Substitutions in a minibinder against a Bacillus DUF3168 protein

The target is a DUF3168 domain-containing protein from Bacillus.

Target sequence: MIDFEPIVTKHLLDDPAIQSMTEGRVFAGDFPLEFKAEFPHILVAEMDNVDVEYPDNKATHSEIDIQVNIWIQACESISAIQQAVDQKMKALGCKRITVSSFNEIERNAFRRAFLYRTIVKLKEEKA

Starting binder sequence: GRDRDRDRDRDRDRNRRRFYRFLYRNARIDLYSGGLPATPEERAMLLDPEPDLDDPRLRALLDRYAERNPKIAEAYRRRAAQ

Predicted structure:
Amino acid sequence: MIDFEPIVTKHLLDDPAIQSMTEGRVFAGDFPLEFKAEFPHILVAEMDNVDVEYPDNKATHSEIDIQVNIWIQACESISAIQQAVDQKMKALGCKRITVSSFNEIERNAFRRAFLYRTIVKLKEEKA
Amino acid sequence: GRDRDRDRDRDRDRNRRRFYRFLYRNARIDLYSGGLPATPEERAMLLDPEPDLDDPRLRALLDRYAERNPKIAEAYRRRAAQ
């Protein structure tokens, strides 16, 4: 089973526009509470990871669902950051499955959650 | 036969746990962001790094979360249809 969260997180941070807009606030799994009031920020969370394709009773691939959560301060535009994220996710071979939007009034923020799916080949271990 | 029935039961149990995991991860995200009102007991269950997704208290919490956040439950159903 491959741990895809760090791979996605690094891939997003490698984009200079994403890094600049978020000031590096791209996190995997959980994020530090100290950054939750600083916008924009991104959280990458694996939602599912299922082994697939068993040609010799051994999994060769994993189907992985990754949710990329983007928070912006209310009344700010998400267009540039979501376009950059979507382009990077497409370049990583991920297909966008659903998009959900949430108004987080207590934080004066908007969150948009992008659910992506990909199938990755599991690395064979060779000596 | 019996093996097919046992396989169906295991698949249903697996799908149910996958649903609650999806809800759990989204509820944690909302808790971290400050958008989820939670009692101290509910907060402790959501912050547990190794949750028991078969725990009826956790499932009741997640069922209430899904009722209050229908877009999240719909996102899971659309994901499953893919």

Every structure and binding outcome described here is computed rather than measured.

1. The first trial makes Asn26→Glu in helix 1 of the starting binder, which serves as the parent until a variant outranks it. Asn26 hydrogen-bonds to the target's Gln67. Predicted binding drops, and the substitution is discarded. The variant cannot be placed reliably on the target, so we can only suppose that a longer, charged side chain suits this site less well than a neutral amide.

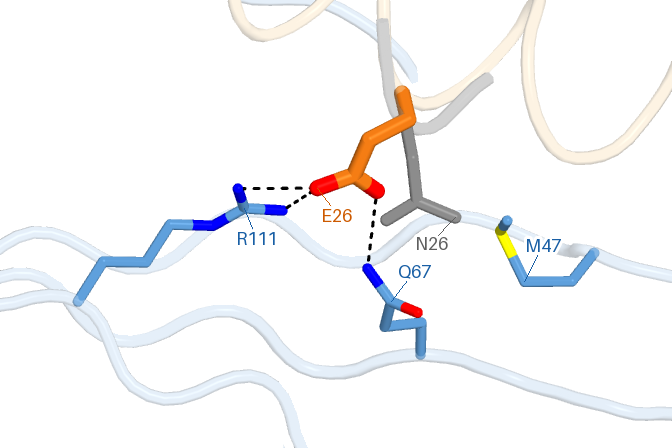
Asn26→Glu near target Met47, Gln67 and Arg111, with the old side chain in gray, the new one in orange and target residues in blue. The close-ups each come from a single predicted structure, whose polar contacts are dashed; the text goes by what most predictions agree on, which may be fewer bonds.

2. Arg21→Val/Arg79→Glu changes two helices. Arg21, in helix 1, only grazes target Met47 and Asp48. Arg79, in helix 4, forms salt bridges with target Asp48 and Asp65, rests on Leu115 and lies near the like-charged Arg117. The expected effect on affinity is detrimental, and the parent stays. No dependable binding geometry emerges. Glutamate may be repelled by the two aspartates, but the valine could also contribute.

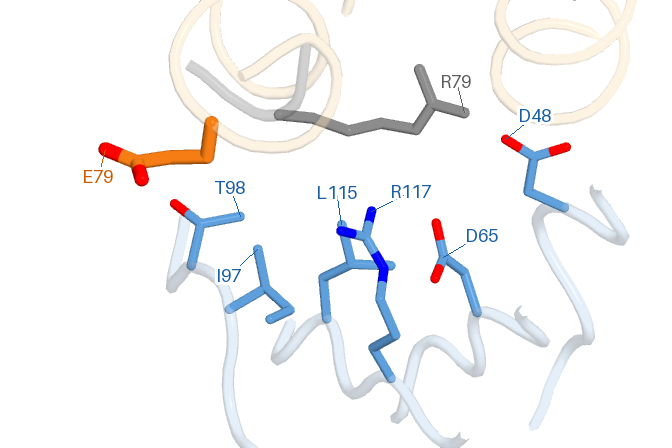
Arg79→Glu with target Asp48, Asp65, Leu115 and Arg117.

3. Ile29→Met replaces a helix 1 residue that lies against target Asn69 and Trp71. In modelled binding, this is a step backward from the parent and is not kept. The new contacts are too uncertain to read. Possibly the compact, branched isoleucine fits this surface in a way that flexible methionine cannot.

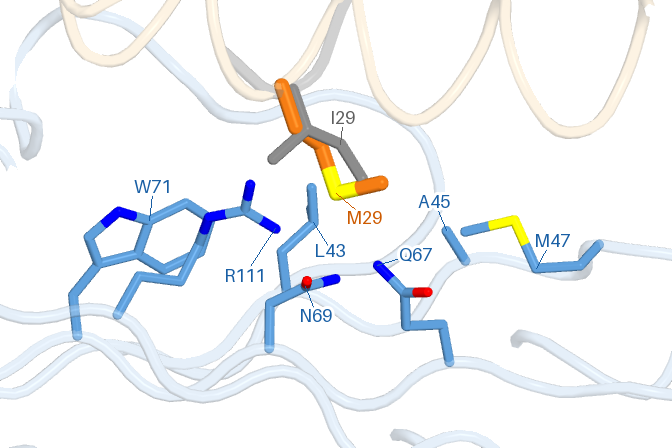
Ile29→Met with target Leu43, Asn69 and Trp71.

4. Next comes Ser33→Gln/Arg79→Asp. Ser33, in helix 1, touches target Trp71 and hydrogen-bonds to Glu104 and, through its backbone, to Arg107; Arg79 pairs with the target's Asp48 and Asp65. The computed complex seems more loosely bound, and neither substitution is retained. Again the binder's placement is unresolved. An acid at position 79 is a suspect shared with trial 2, though neither trial tests it alone.

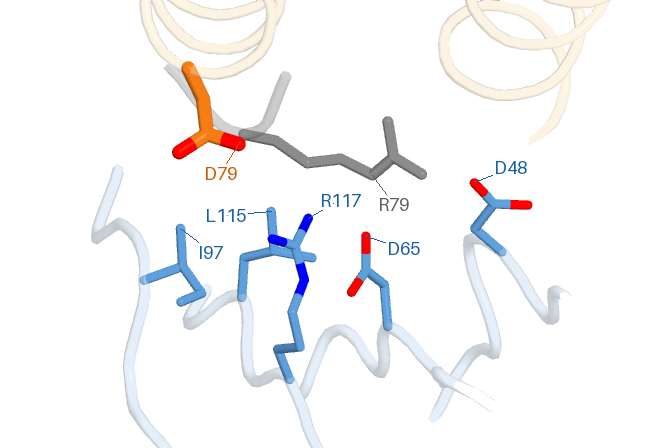
Arg79→Asp, with the variant laid onto the parent's pose, near target Asp48, Asp65 and Arg117.

5. Ala75→Met lengthens a helix 4 side chain that scarcely reaches target Thr98 and Ser100. Predicted binding rises sharply, and this variant becomes the parent. Met75 settles against target Thr98, Ser100 and Ala113. It probably fills space left open above these small strand residues, burying enough surface to outweigh the loss of binder Ser33's hydrogen bond to target Glu104.

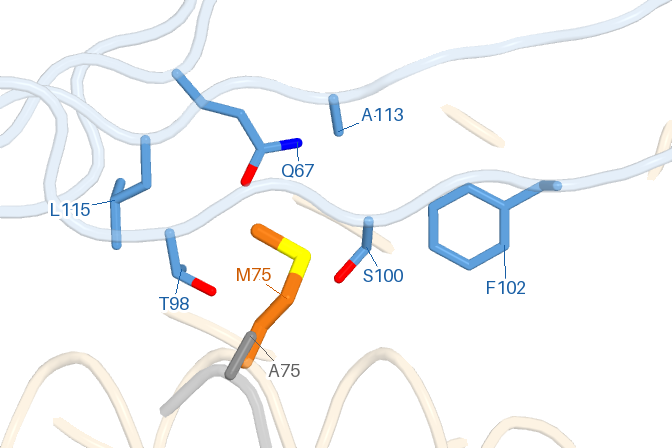
Ala75→Met with target Thr98, Ser100, Phe102 and Ala113.

6. In Tyr32→Gln/Arg79→Leu, the outgoing helix 1 tyrosine leans on target loop residues Asp30 and Phe31, while the arginine bridges to target Asp48 and Asp65 beside Arg117. The expected effect on affinity is beneficial, and both substitutions pass into the parent. Gln32 hydrogen-bonds to target Asp30 and the Phe31 backbone. Leu79 contacts target Asp65, Ile97, Leu115 and Arg117, and binder Arg18 picks up a salt bridge to Asp65, itself coming near Arg117. Leucine plausibly suits this partly nonpolar patch, but this trial alone cannot divide the credit.

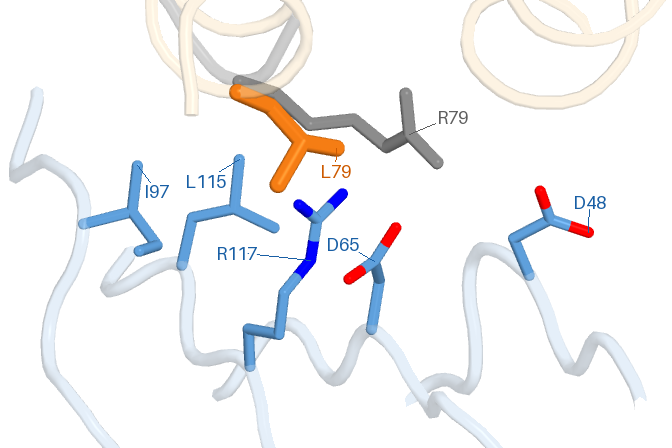
Arg79→Leu with target Asp65, Ile97, Leu115 and Arg117.

7. Gln32→Leu exchanges the amide that bonds to target Asp30 and the Phe31 backbone for a hydrocarbon. For modelled binding, this is a large step backward, so Gln32 stays. Leucine touches only target Asp30, and binder Arg25 loses its salt bridge to target Glu5. The likely cost is a nonpolar group beside a carboxylate, with no contact to Phe31 in return.

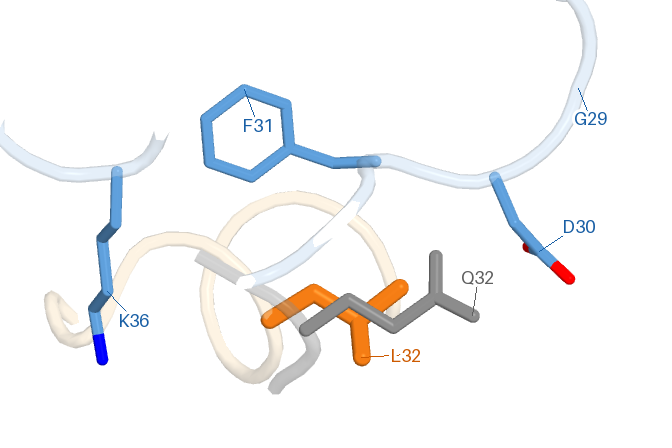
Gln32→Leu with target Gly29, Asp30 and Phe31.

8. Gln32→His puts a polar ring in place of the same hydrogen-bonding amide. The predicted complex seems about as tightly bound, and the parent is unchanged. His32 lies against target Phe31 and makes neither of glutamine's hydrogen bonds. Contact between the rings may compensate, an option that leucine lacks.

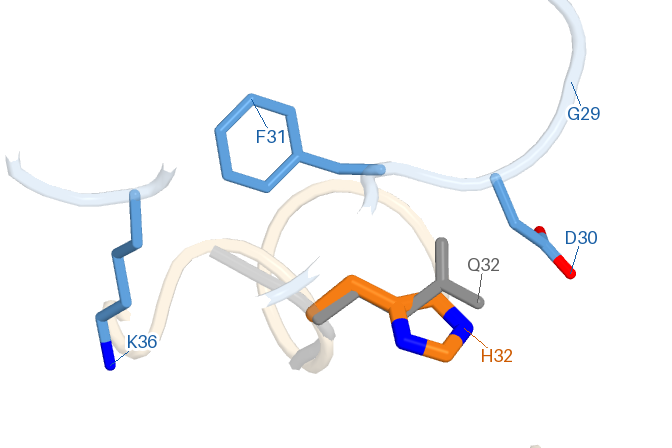
Gln32→His with target Asp30, Phe31 and Lys36.

9. Arg28→His/Ser33→Tyr alters two helix 1 residues: Arg28 forms a salt bridge with target Asp30, and the Ser33 backbone bonds to target Arg107. Computed binding stays roughly level, and the pair is not adopted. His28 hydrogen-bonds to target Asp30. Tyr33 keeps the Arg107 bond, touches target Phe31 and Leu33, and bonds to the Phe31 backbone, while binder Gln32 loses its hold on that loop. One set of contacts appears to be traded for another.

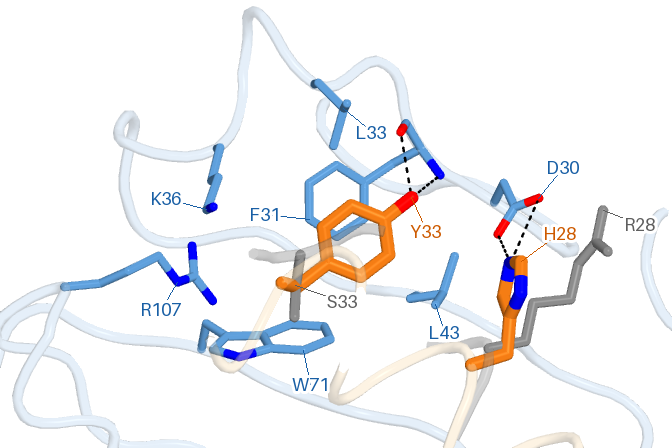
Arg28→His/Ser33→Tyr with target Asp30, Phe31, Leu33 and Arg107.

10. Now consider Phe22→Val/Arg78→Glu. Phe22, in helix 1, covers target Met47 and Leu115; Arg78, in helix 4, touches and hydrogen-bonds to target Thr98. The predicted effect on affinity is detrimental, and the parent stands. Val22 reaches only Met47, Glu78 forms a salt bridge with target Arg117, and binder Leu79 slips off target Asp65 and Leu115. Disturbed packing may outweigh the new charge pair, although the two substitutions cannot be separated here.

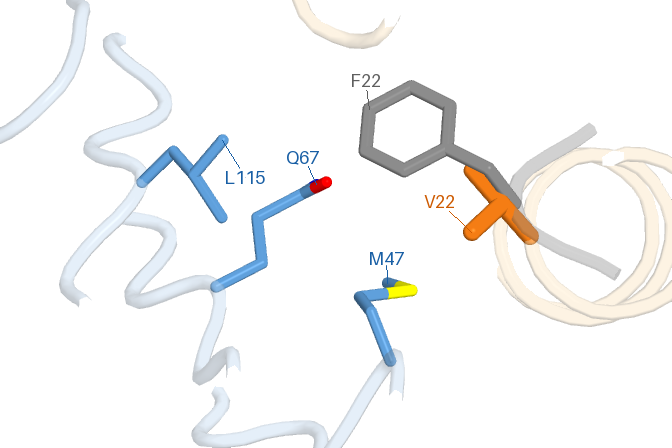
Phe22→Val with target Met47, Gln67 and Leu115.

11. Leu79→Asp places a short acid where leucine meets target Asp65, Ile97, Leu115 and Arg117. In expected binding, it falls behind the parent, which keeps Leu79. Asp79 finds no lasting partner, and binder Phe22 and Arg78 let go of target Leu115 and Thr98, respectively. Aspartate presumably gives up nonpolar contact and is repelled by target Asp65, a reading consistent with trials 2 and 4.

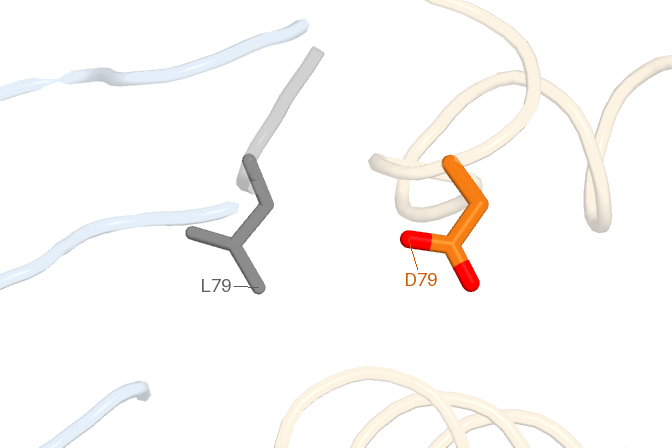
Leu79→Asp, with the parent laid onto the new pose and no target residue close enough to be drawn.

12. Gln32→Tyr restores the starting residue in place of the amide bonded to target Asp30 and Phe31. The modelled complex seems about as tightly bound, and Gln32 remains. Tyr32 rests on target Phe31 and Leu33, apparently exchanging hydrogen bonds for ring packing as histidine does. Because this variant differs from that of trial 5 only by Leu79, the predicted gain in trial 6 probably comes mainly from the leucine.

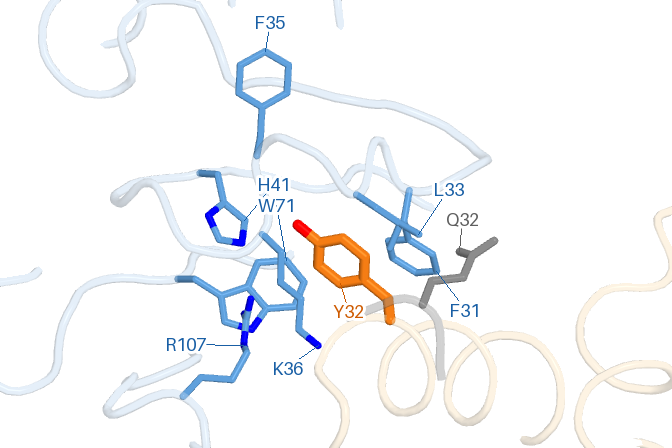
Gln32→Tyr with target Phe31, Leu33, Phe35 and Lys36.

13. Phe22→Tyr adds a hydroxyl to the ring lying over target Met47 and Leu115. Predicted binding drops steeply, and the substitution is set aside. Tyr22 touches target Met47 and Asp48 and hydrogen-bonds to Asp65, but leaves Leu115. Binder Lys71 also loses its contacts with target Ser101 and Phe102. Satisfying the hydroxyl may pull the ring out of its nonpolar seat, so an added hydrogen bond need not be a net gain.

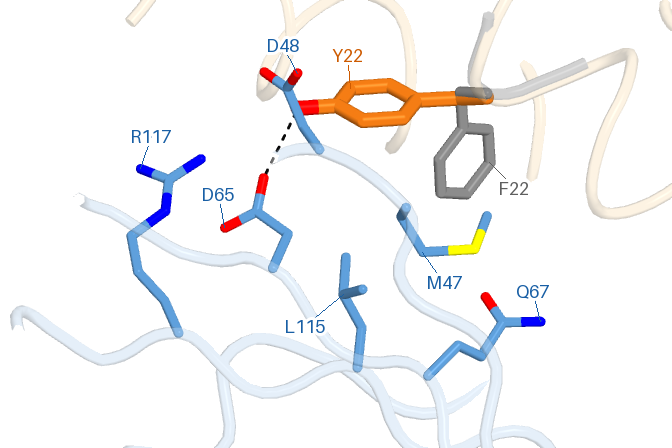
Phe22→Tyr with target Met47, Asp48, Asp65 and Leu115.

14. Ile72→Val shortens by one carbon a helix 4 side chain that sits on target Phe102. The computed effect on affinity is strongly detrimental, and Ile72 is retained. Valine still touches Phe102, so the local contact does not explain the size of the change. A broader shift is possible, since binder Phe22 leaves target Leu115, and binder Gln32 and Lys71 lose hydrogen bonds to the target's backbone.

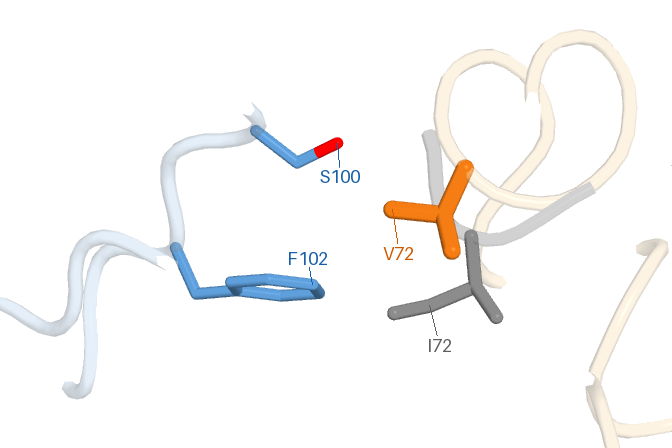
Ile72→Val with target Ser100 and Phe102.

15. Arg18→Tyr replaces the helix 1 arginine that pairs with target Asp48 and Asp65, close to Arg117. In predicted binding, this is a long step back from the parent and goes no further. Tyr18 makes no persistent contact, and binder Gln32 and Lys71 again lose their bonds to the target's backbone. With Arg79 gone, the two aspartates probably depend on Arg18 for a countercharge.

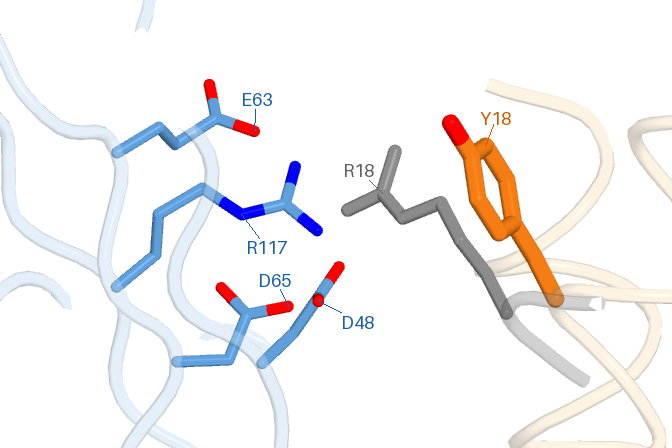
Arg18→Tyr with target Asp48, Glu63, Asp65 and Arg117.

16. Arg18→His offers those same target aspartates an imidazole ring. The computed complex seems far more loosely bound, and Arg18 stays. The model yields no trustworthy arrangement from which to read contacts. Histidine is shorter than arginine and mostly uncharged at neutral pH, so, like tyrosine, it is unlikely to replace the salt bridges.

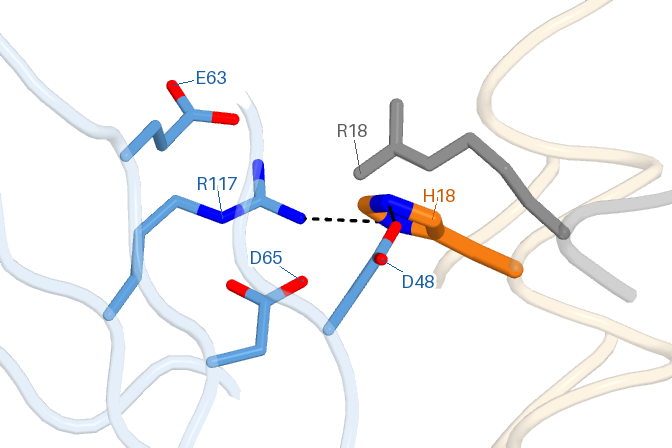
Arg18→His with target Asp48, Glu63, Asp65 and Arg117.

17. Gly35→Val adds a side chain in the loop after helix 1, where glycine has no consistent contact with the target. Predicted binding rises, and the variant becomes the parent. Val35 lies against target Glu104 and Arg107, and binder Ser33 now touches target Phe31, although binder Arg78 and Gln82 lose hydrogen bonds. Valine may cover the hydrocarbon stems of the two charged side chains, and it may also stiffen the loop.

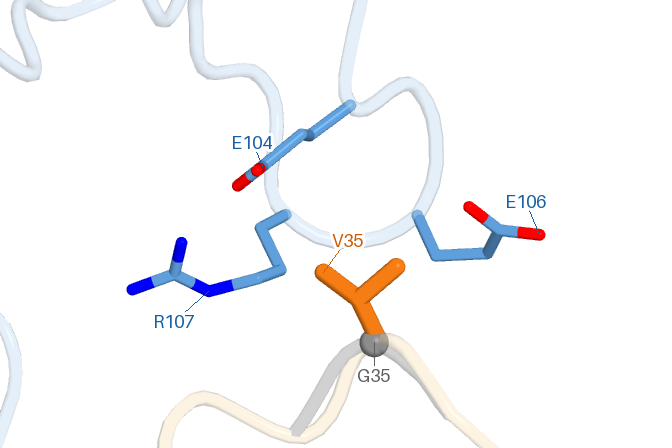
Gly35→Val with target Glu104, Glu106 and Arg107.

18. Asn26→Tyr/Ile72→Met changes an amide that now hydrogen-bonds to target Gln67 and Arg111, together with the residue on target Phe102. The expected effect on affinity is severely detrimental, and neither is carried forward. Tyr26 presses against target Met47, Gln67 and Arg111 but bonds only to Gln67. Met72 still touches Phe102, while binder Met75 loses contact with Gln67. Crowding at position 26 or an altered fit at 72 could be responsible.

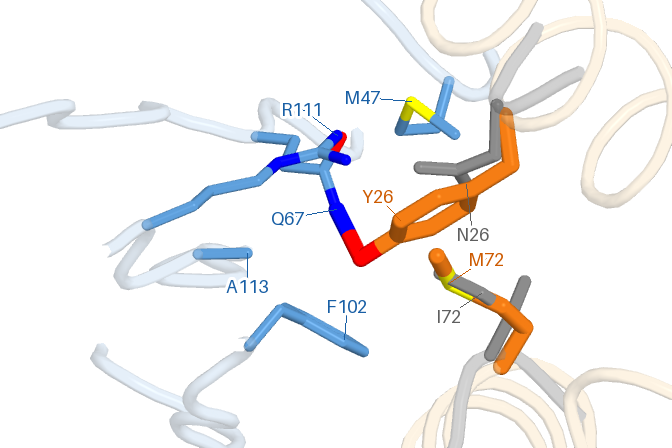
Asn26→Tyr/Ile72→Met with target Met47, Gln67, Phe102 and Arg111.

19. Phe22→Asn puts a small amide in place of the ring spanning target Met47 and Leu115. In modelled binding, the variant falls far behind, and the parent is kept. Asn22 touches only Met47, and binder Met75 shifts from target Gln67 and Ala113 onto Leu115. Valine, tyrosine and asparagine at position 22 all miss Leu115, which suggests that spanning both nonpolar residues is what matters.

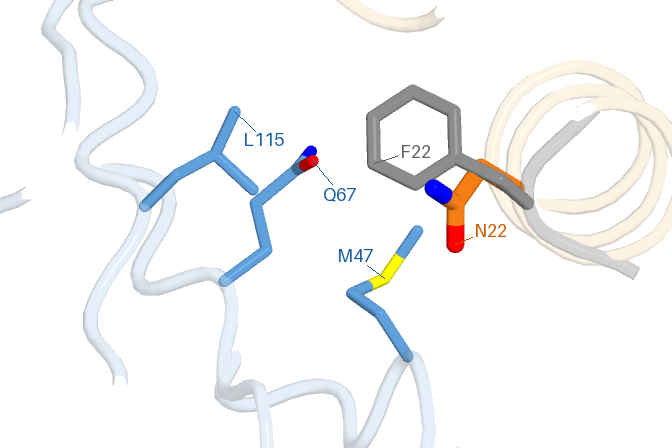
Phe22→Asn with target Met47, Gln67 and Leu115.

The best design overall is that of trial 17, which carries Tyr32→Gln/Gly35→Val/Ala75→Met/Arg79→Leu. It is predicted to bind far better than the starting binder, and its interface is modelled with confidence.

Final binder sequence: GRDRDRDRDRDRDRNRRRFYRFLYRNARIDLQSGVLPATPEERAMLLDPEPDLDDPRLRALLDRYAERNPKIAEMYRRLAAQ

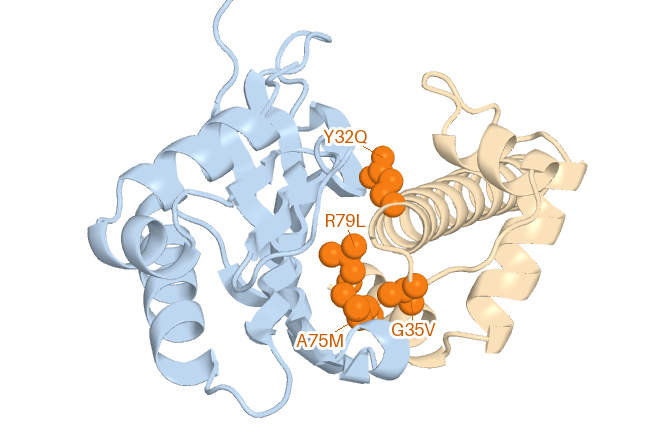
The whole final complex, with the target in pale blue, the binder in pale orange and the side chains that differ from the start as orange spheres.

The predictions favor a binder whose helices 1 and 4 lay well-fitted nonpolar side chains across the target's strands. Phenylalanine at binder position 22 spans target Met47 and Leu115, methionine at 75 covers target Thr98, Ser100 and Ala113, and leucine at 79 meets target Asp65 and Leu115. Isoleucines at 29 and 72 sit on target Trp71 and Phe102, respectively, and valine at 35 extends the interface to target Glu104 and Arg107.

Among polar residues, they favor arginine at binder position 18 for target Asp48, and a small neutral amide at 26 for target Gln67 and Arg111. Position 32 is more permissive, accepting glutamine, histidine or tyrosine against the target's loop around Phe31. The changes they disfavor are an acid at 26 or 79, an uncharged ring at 18, leucine at 32, and a smaller or more polar residue at 22. Even the conservative Ile29→Met and Ile72→Val lower predicted binding, so shape appears to matter here along with hydrophobicity.